# Mutating a minibinder against a YgiT-type zinc finger protein

A lone methionine sat at one end of the site, on a helical surface where small alanines and valines lay between charged side chains. The target was a YgiT-type zinc finger domain-containing protein from Actinomycetota, possibly just one domain of it, and the binder was a 66-residue miniprotein. Nothing was measured at the bench: every structure and outcome here was computed.

Target sequence: MCPQCAAPLAPAPAPGDECTVGTVAAVVEQRPRWRCRHGHDAGPVLTAARVHDEVVALVAMARRRRLRGDDRCANCGAALTMPARRTVWPLTLTDPDGTVAVTLTLDLPATRCPDCGRDQVPARSVDDVLTTTERLFADG

Starting binder: RLFRLKAYYVLFDEDDDGNEYLVIRRPDGTISVRRQDPDTGTFSSPPVTEAERARAKARLERFLAQ

The two are predicted to dock like this:
Amino acid sequence: MCPQCAAPLAPAPAPGDECTVGTVAAVVEQRPRWRCRHGHDAGPVLTAARVHDEVVALVAMARRRRLRGDDRCANCGAALTMPARRTVWPLTLTDPDGTVAVTLTLDLPATRCPDCGRDQVPARSVDDVLTTTERLFADG
Amino acid sequence: RLFRLKAYYVLFDEDDDGNEYLVIRRPDGTISVRRQDPDTGTFSSPPVTEAERARAKARLERFLAQ
Repeated sequence: MCPQCAAPLAPAPAPGDECTVGTVAAVVEQRPRWRCRHGHDAGPVLTAARVHDEVVALVAMARRRRLRGDDRCANCGAALTMPARRTVWPLTLTDPDGTVAVTLTLDLPATRCPDCGRDQVPARSVDDVLTTTERLFADG
Repeated sequence: RLFRLKAYYVLFDEDDDGNEYLVIRRPDGTISVRRQDPDTGTFSSPPVTEAERARAKARLERFLAQ
């Protein structure tokens, strides 16, 4: 409910943005706002806290099994001798009720493991992912 | 297993029944607890019970004290 007039709130589109930190580029297609029929703005649909939870969960899965230097696959332990390549990861962000779905796209360096085929992300790039999302969602 | 991502702490935890959890401590000290869906392998989750949340918090705090 709108805090100014108590009318119901609905998601309204608002411009996306992009941010680059180190070798990580992040693009969010839109950042919708809660608005009532009178045009009052009641804040972001996708709050910074919620987005950070989703992004942390995503990058934690890439580092789940074991912390090793960037030269080994976190999944199977194989040596990572090939240079990193630009890799694109789309992440769908939703509000708690599933009313809105927005894509956050991360472009970052990754090395495909020669043994298991999974993308492995350097630890520095993981920190940069978190920083880009902090910047993209700083107002909410 | 506990590890750190910037100011976040992350624990993958398992209970006696074999349920797997992703436990995240945010910079403000609050926690997020997600149970793994055994069919999909994701941590996107139904709500965990209060008992599950309390267990996960205690486990995280124990690892942080080490």

In the starting model, the binder laid its strands across the target's Val56, Ala57, Ala60 and Met61. On one flank, binder Arg26 and Arg34 paired with target Asp53 and Glu54. On the other, binder Lys6 reached from a loop to target Asp127, Leu130, Thr131 and Glu134. Each mutant was made in the binder and compared with the working design, the best one up to that point.

## 1. p.Phe12Asp

The p.Phe12Asp mutant's predicted grip on the target was looser than the starting design's. Phe12, on the second strand, had packed against target Ala60, Met61 and Arg64, and without it no reliable pose emerged. A short carboxylate is costly to bury and probably could not replace a ring on this largely nonpolar patch.

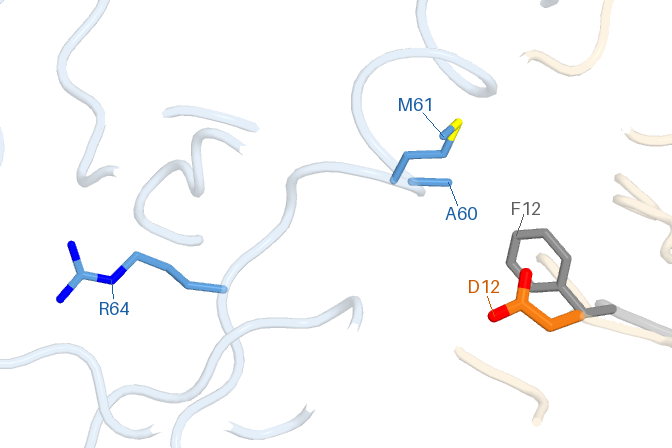
The site of p.Phe12Asp beside target Ala60, Met61 and Arg64, with the old side chain in gray, the new one in orange and target residues in blue. Dashes in these pictures mark polar contacts in a single prediction; the discussion ignores those that don't recur across predictions.

## 2. p.Arg1Phe/p.Lys6Glu

Relative to the starting design, p.Arg1Phe/p.Lys6Glu weakened the predicted association. Arg1 had only grazed target Arg65, whereas Lys6 had packed on Asp127 and Leu130, hydrogen-bonded to Thr131 and formed a salt bridge with Glu134. The mutant could not be placed with confidence. Putting a negative charge beside those target acids was the likelier cause, though the mutations were not separated.

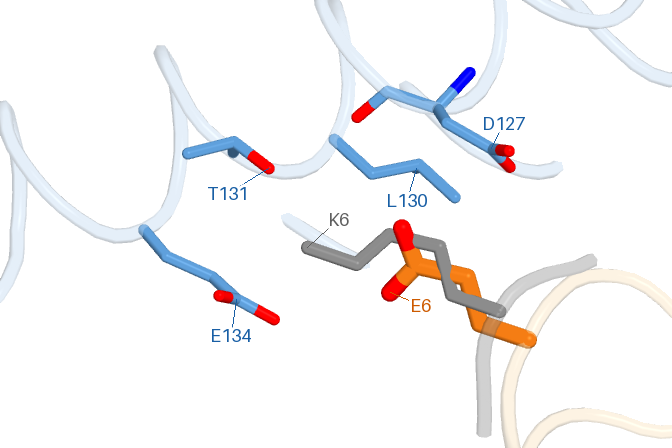
The p.Lys6Glu substitution with target Asp127, Leu130, Thr131 and Glu134.

## 3. p.Leu5Ile/p.Lys6Arg

With p.Leu5Ile/p.Lys6Arg, the result was a tighter predicted binder. Leu5, on the first strand, had rested on target Ala60, and the β-branched isoleucine reached Val59 and Val126 as well. Arg6 kept the lysine's contacts with target Leu130, Thr131 and Glu134, adding a salt bridge to Asp127 and a hydrogen bond to its backbone. A broad guanidinium is well suited to serving several acceptors at once. Either mutation could have helped, and the pair became the working design.

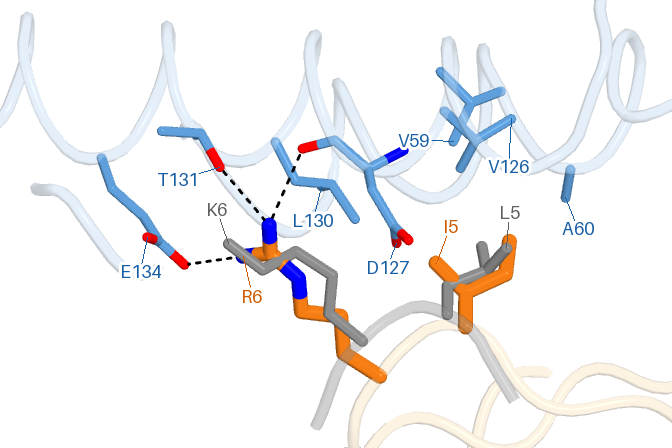
The p.Leu5Ile and p.Lys6Arg substitutions among target Val59, Ala60, Val126, Asp127, Leu130, Thr131 and Glu134.

## 4. p.Val10Ala/p.Arg34Lys

Predicted binding after p.Val10Ala/p.Arg34Lys was much weaker. Val10 had brushed target Ala60, while Arg34, on the fourth strand, had paired with Glu54 and lain against Ala57. No dependable pose remained to inspect. Lysine keeps the charge but has less hydrogen-bonding capacity, and alanine removes bulk from the sheet's face, so both may have contributed.

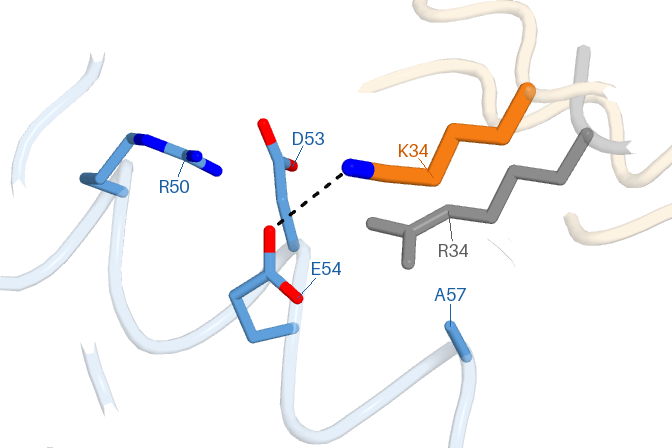
The p.Arg34Lys substitution near target Arg50, Asp53, Glu54 and Ala57.

## 5. p.Ile24Leu/p.Arg34Lys

The model estimated that p.Ile24Leu/p.Arg34Lys diminished binding. Ile24, on the third strand, had covered target Val56 and Ala57, but leucine held only Val56. Lys34 preserved the arginine's contacts with Glu54 and Ala57, and binder Tyr8 picked up hydrogen bonds to target His52 and Asp53. These were apparently not enough. Poorer packing at position 24 was a plausible cause, although a cost from the lysine could not be excluded.

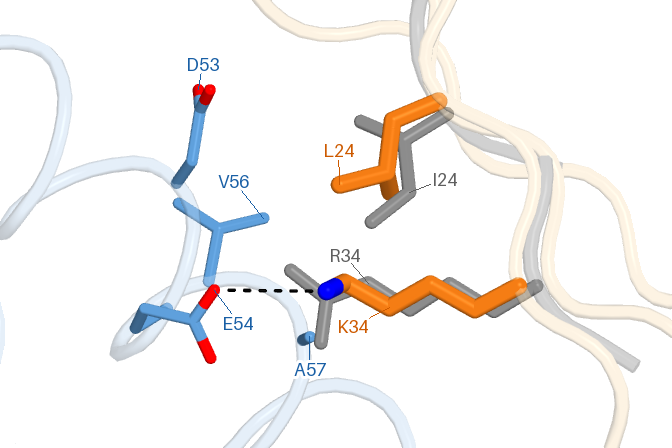
The p.Ile24Leu and p.Arg34Lys substitutions over target Asp53, Glu54, Val56 and Ala57.

## 6. p.Phe43Tyr

By the prediction, p.Phe43Tyr probably bound worse than the working design. Both rings packed on target Met61 from a binder loop, so the new hydroxyl may have given up water without finding a partner. Binder Arg1 also came close to the similarly charged target Arg65. The contacts did not settle which effect mattered.

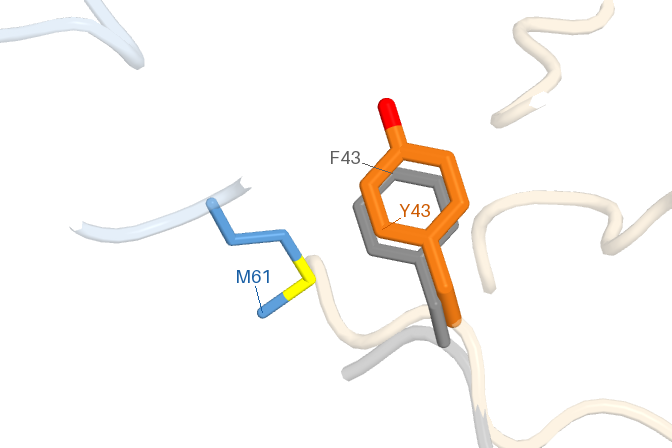
The p.Phe43Tyr substitution next to target Met61.

## 7. p.Leu22Gln/p.Arg34Ser

The modelled grip of p.Leu22Gln/p.Arg34Ser was looser than before. Gln22 still lay on target Ala57, as the leucine had, but Ser34 lost both Glu54 and Ala57. The pose shifted: binder Ile24 left target Val56 and Ala57, and Phe3 traded target Arg63 for Met61. Binder Arg1 found target Asn75, and Val10 settled on Ala60. Losing the salt bridge while making the nonpolar face more polar may have let the sheet slide.

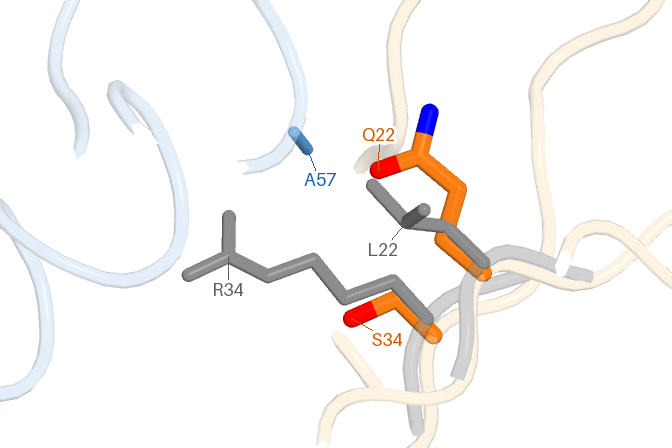
The p.Leu22Gln and p.Arg34Ser substitutions at target Ala57, with the earlier binder superposed on the mutant's pose.

## 8. p.Pro47Gly

Relative to the working design, p.Pro47Gly left the predicted association about the same. Neither residue made lasting contact with the target from this loop, so the proline's rigidity seemed to matter little. The mutation was not retained.

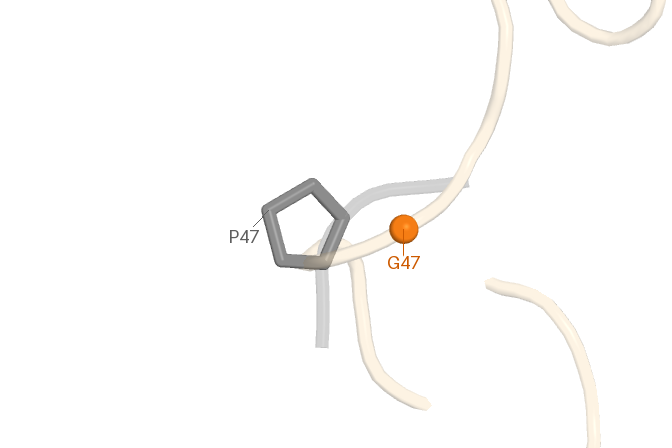
The p.Pro47Gly substitution, with no target residue near enough to draw.

## 9. p.Arg6Glu/p.Tyr8Leu

The p.Arg6Glu/p.Tyr8Leu mutant came out as a far looser binder in the calculation. Arg6 had bridged target Asp127 and Glu134, and Tyr8 had packed on Val56 from the second strand. As with the earlier glutamate at position 6, the pose became uncertain. Charge repulsion fitted both results, though loss of the aromatic ring may have added to this one.

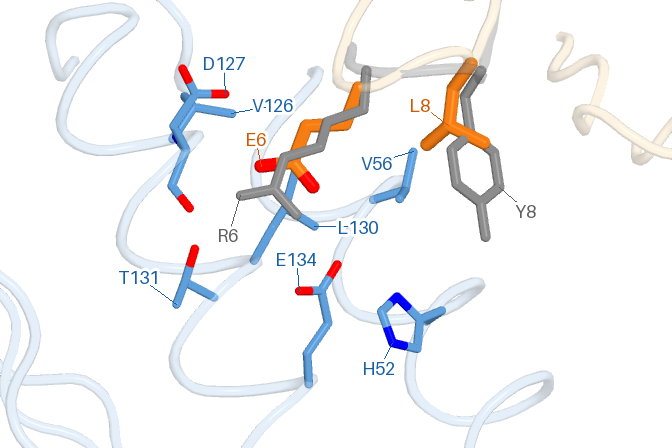
The p.Arg6Glu/p.Tyr8Leu mutant superposed on the earlier design's pose, with target His52, Val56, Asp127, Leu130, Thr131 and Glu134.

## 10. p.Phe3Arg/p.Tyr8His

Computed binding after p.Phe3Arg/p.Tyr8His was much weaker. Phe3, on the first strand, had packed against target Ala60 and Arg63, and Tyr8 against Val56. The model gave no trustworthy placement for the mutant. Arginine would bring a positive charge up to target Arg63, and histidine offers a smaller, more polar ring, so either could have spoiled the packing.

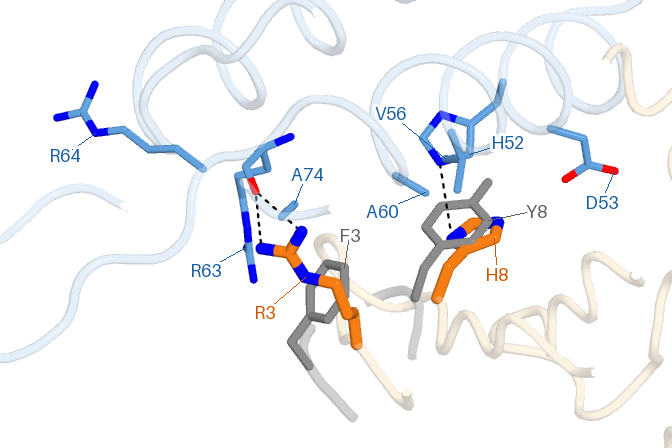
The p.Phe3Arg and p.Tyr8His substitutions near target His52, Val56, Ala60 and Arg63.

## 11. p.Ile5Gln/p.Arg34Ala

The model estimated that p.Ile5Gln/p.Arg34Ala sharply reduced binding. Ile5 had nestled among target Val59, Ala60 and Val126, a poor setting for an amide, and alanine could not reproduce Arg34's salt bridge to target Glu54. With nonpolar packing and charge pairing disturbed together, and no convincing pose, the loss could not be apportioned.

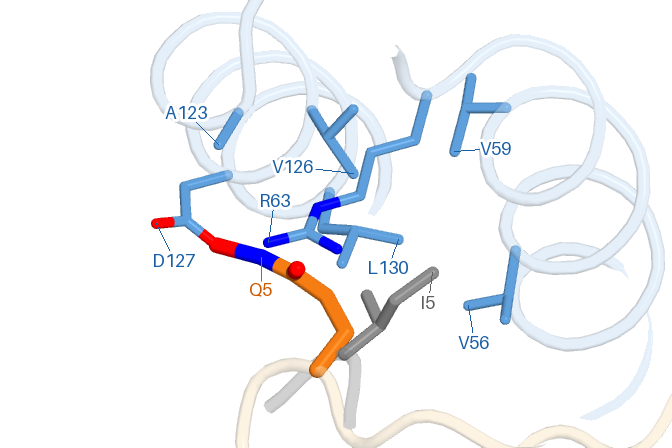
The p.Ile5Gln substitution among target Val56, Val59, Arg63, Val126 and Leu130.

## 12. p.Phe3Tyr/p.Leu11Phe

In the prediction, p.Phe3Tyr/p.Leu11Phe probably bound worse than the working design. Tyr3 kept target Ala60 but lost the phenylalanine's contact with Arg63, while position 11 stayed off the interface. Binder Val10 gained packing on target Ala60, and Arg26 lost its packing on Asp53. The hydroxyl may have displaced the ring, although Phe11 could have acted through the binder's own fold.

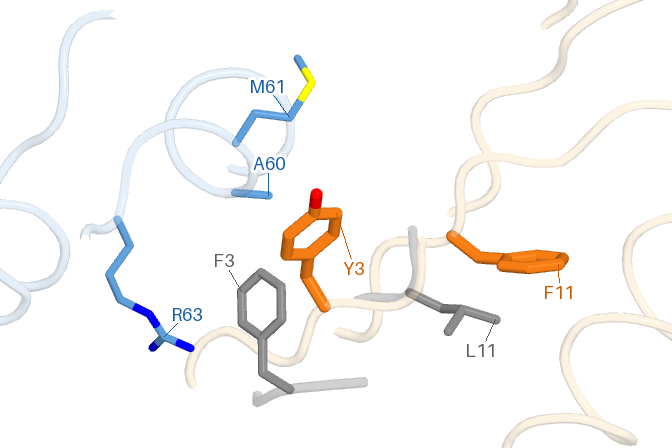
The p.Phe3Tyr and p.Leu11Phe substitutions with target Ala60, Met61 and Arg63.

## 13. p.Ser32Asn/p.Phe63Ala

The predicted grip of p.Ser32Asn/p.Phe63Ala was tighter than before. Position 32 lay on the binder's fourth strand and position 63 in its helix, and neither held a steady target contact before or after. The only interface change was that binder Arg26 stopped packing on target Asp53, so the contacts did not explain the gain. Both mutations entered the working design.

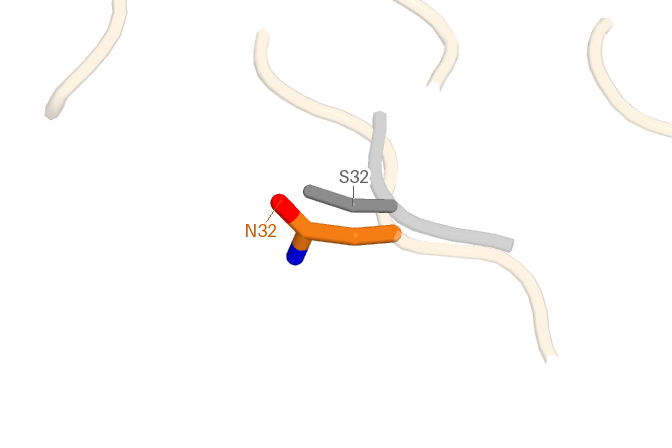
The p.Ser32Asn substitution, with no target residue within drawing range.

## 14. p.Phe3Met/p.Pro47Asn

Relative to the new working design, p.Phe3Met/p.Pro47Asn hardly altered the predicted association. Met3 packed on target Ala60 and Arg63 just as the ring had, and position 47 remained out of contact. Binder Val10 and Arg26 gained packing on target Ala60 and Asp53, respectively, to no net benefit. Position 3 therefore seemed to need nonpolar bulk more than aromaticity. Neither mutation was kept.

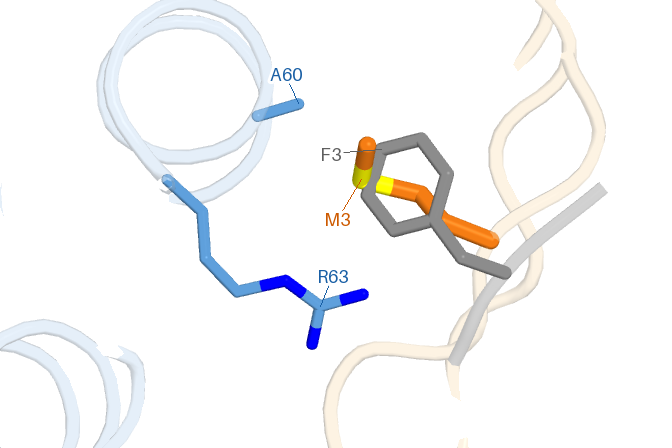
The p.Phe3Met substitution against target Ala60 and Arg63.

## 15. p.Arg6Ser

On its own, p.Arg6Ser gave a looser predicted binder. Serine only skimmed target Asp127 and Leu130, forfeiting the salt bridges to Asp127 and Glu134 and the hydrogen bond to Thr131. Added packing by binder Ile5 on target Val59 and Val126, and by Asn32 on Asp53, did not compensate. Since serine brings no repelling charge, this suggested that the long, basic side chain made a positive contribution of its own.

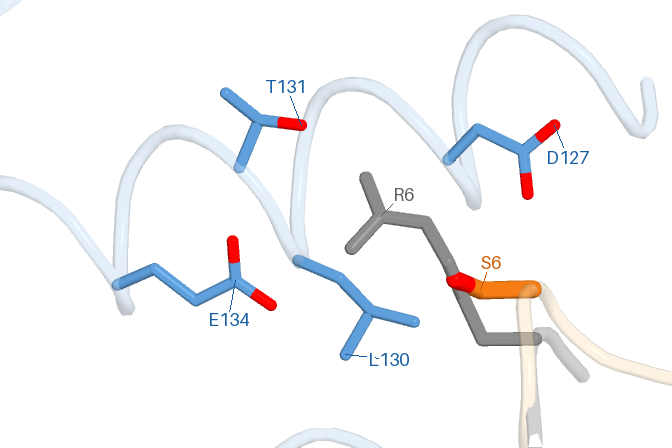
The p.Arg6Ser substitution facing target Asp127, Leu130, Thr131 and Glu134.

## 16. p.Tyr9Val

Predicted binding after p.Tyr9Val was stronger. Neither side chain engaged the target from this second-strand position. Nearby, however, binder Ile5 gained packing on target Val126 and Val10 on Ala60, while Phe12 let go of Ala60. Valine favors strand conformations and may have subtly reseated the sheet, though that was only an inference. The mutation joined the working design.

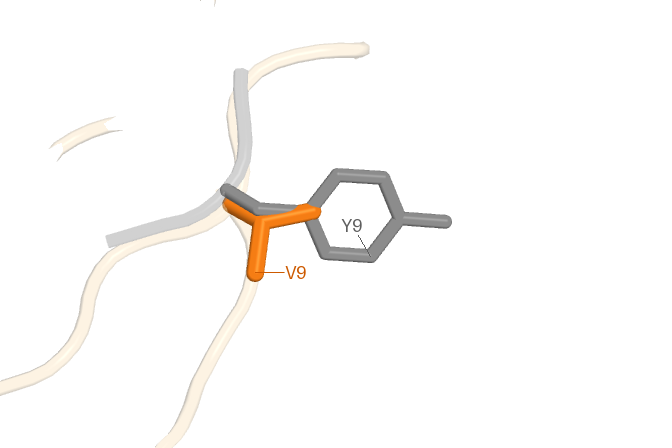
The p.Tyr9Val substitution, with no target residue close enough to show.

## 17. p.Phe12Gln/p.Phe43Tyr

The model estimated that p.Phe12Gln/p.Phe43Tyr greatly diminished binding. Both new side chains still touched target Met61, as the phenylalanines had, but binder Val10 lost Ala60. Tyr43 alone had already been unfavorable in an earlier background, and glutamine made the methionine's surroundings more polar still. Together with the aspartate result, this suggested that the chemistry around Met61 mattered more than contact alone.

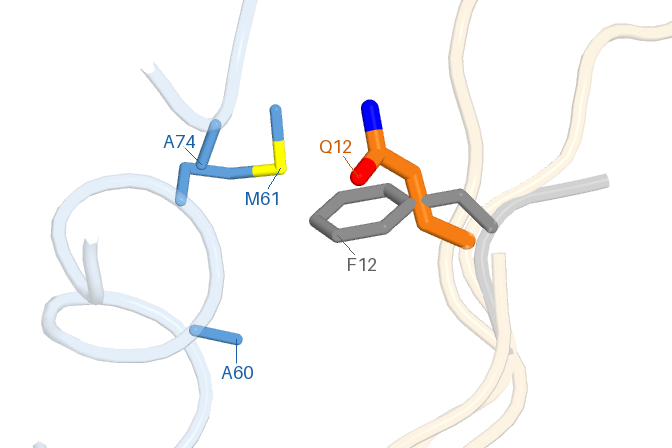
The p.Phe12Gln substitution near target Ala60, Met61 and Ala74.

## 18. p.Arg1Trp/p.Val10Ile

According to the model, p.Arg1Trp/p.Val10Ile probably bound far worse than the working design. Trp1 replaced a like-charge encounter with packing on target Arg65, which looked helpful in itself. However, Ile10 only grazed target Val56 and Ala60, where valine had packed on Ala60, and binder Arg4 lost a backbone hydrogen bond to target Arg63. Either larger side chain might have nudged the strands out of place.

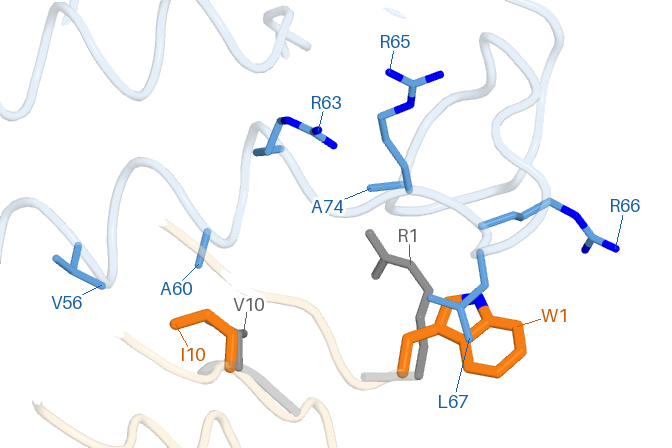
The p.Arg1Trp and p.Val10Ile substitutions with target Val56, Ala60, Arg63 and Arg65.

## What the target asked of a binder

The best design was p.Leu5Ile/p.Lys6Arg/p.Tyr9Val/p.Ser32Asn/p.Phe63Ala. Its interface was modelled with confidence, and it was predicted to bind far better than the starting design.

Final binder: RLFRIRAYVVLFDEDDDGNEYLVIRRPDGTINVRRQDPDTGTFSSPPVTEAERARAKARLERALAQ

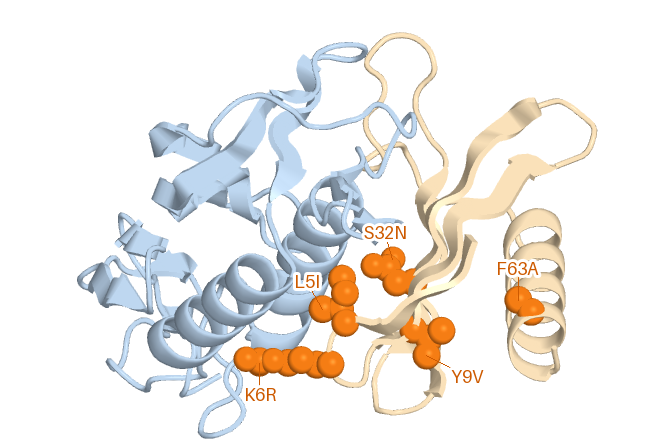
The whole final complex, with the target in pale blue, the binder in pale orange and side chains that differ from the start as orange spheres.

The predictions favored a nonpolar binder face over the target helix. That meant Phe12 and Phe43 on target Met61, Ile5 among Val59, Ala60 and Val126, and phenylalanine or methionine at position 3 against Ala60 and Arg63. Binder Tyr8, Val10, Leu22 and Ile24 completed the cover over target Val56, Ala57 and Ala60, although they were only ever mutated in pairs with other changes.

At the acidic flanks, the predictions favored long, basic side chains. The clearest case was binder Arg6, between target Asp127 and Glu134. Binder Arg26, never mutated, paired with target Asp53, and Arg34 paired with Glu54; every mutant replacing Arg34 fared worse, though each carried a second mutation. Backbone hydrogen bonds from binder Arg4 to target Arg63 and from Gly41 to Arg118 rounded out the interface. Positions off the contact surface also deserved attention, as Val9 showed.

The changes to avoid, on these predictions, were an acidic or short residue at binder position 6, polar groups around target Met61, and charged or polar replacements at positions 3 and 5. Even modest changes of shape at positions 10 and 24 warranted caution.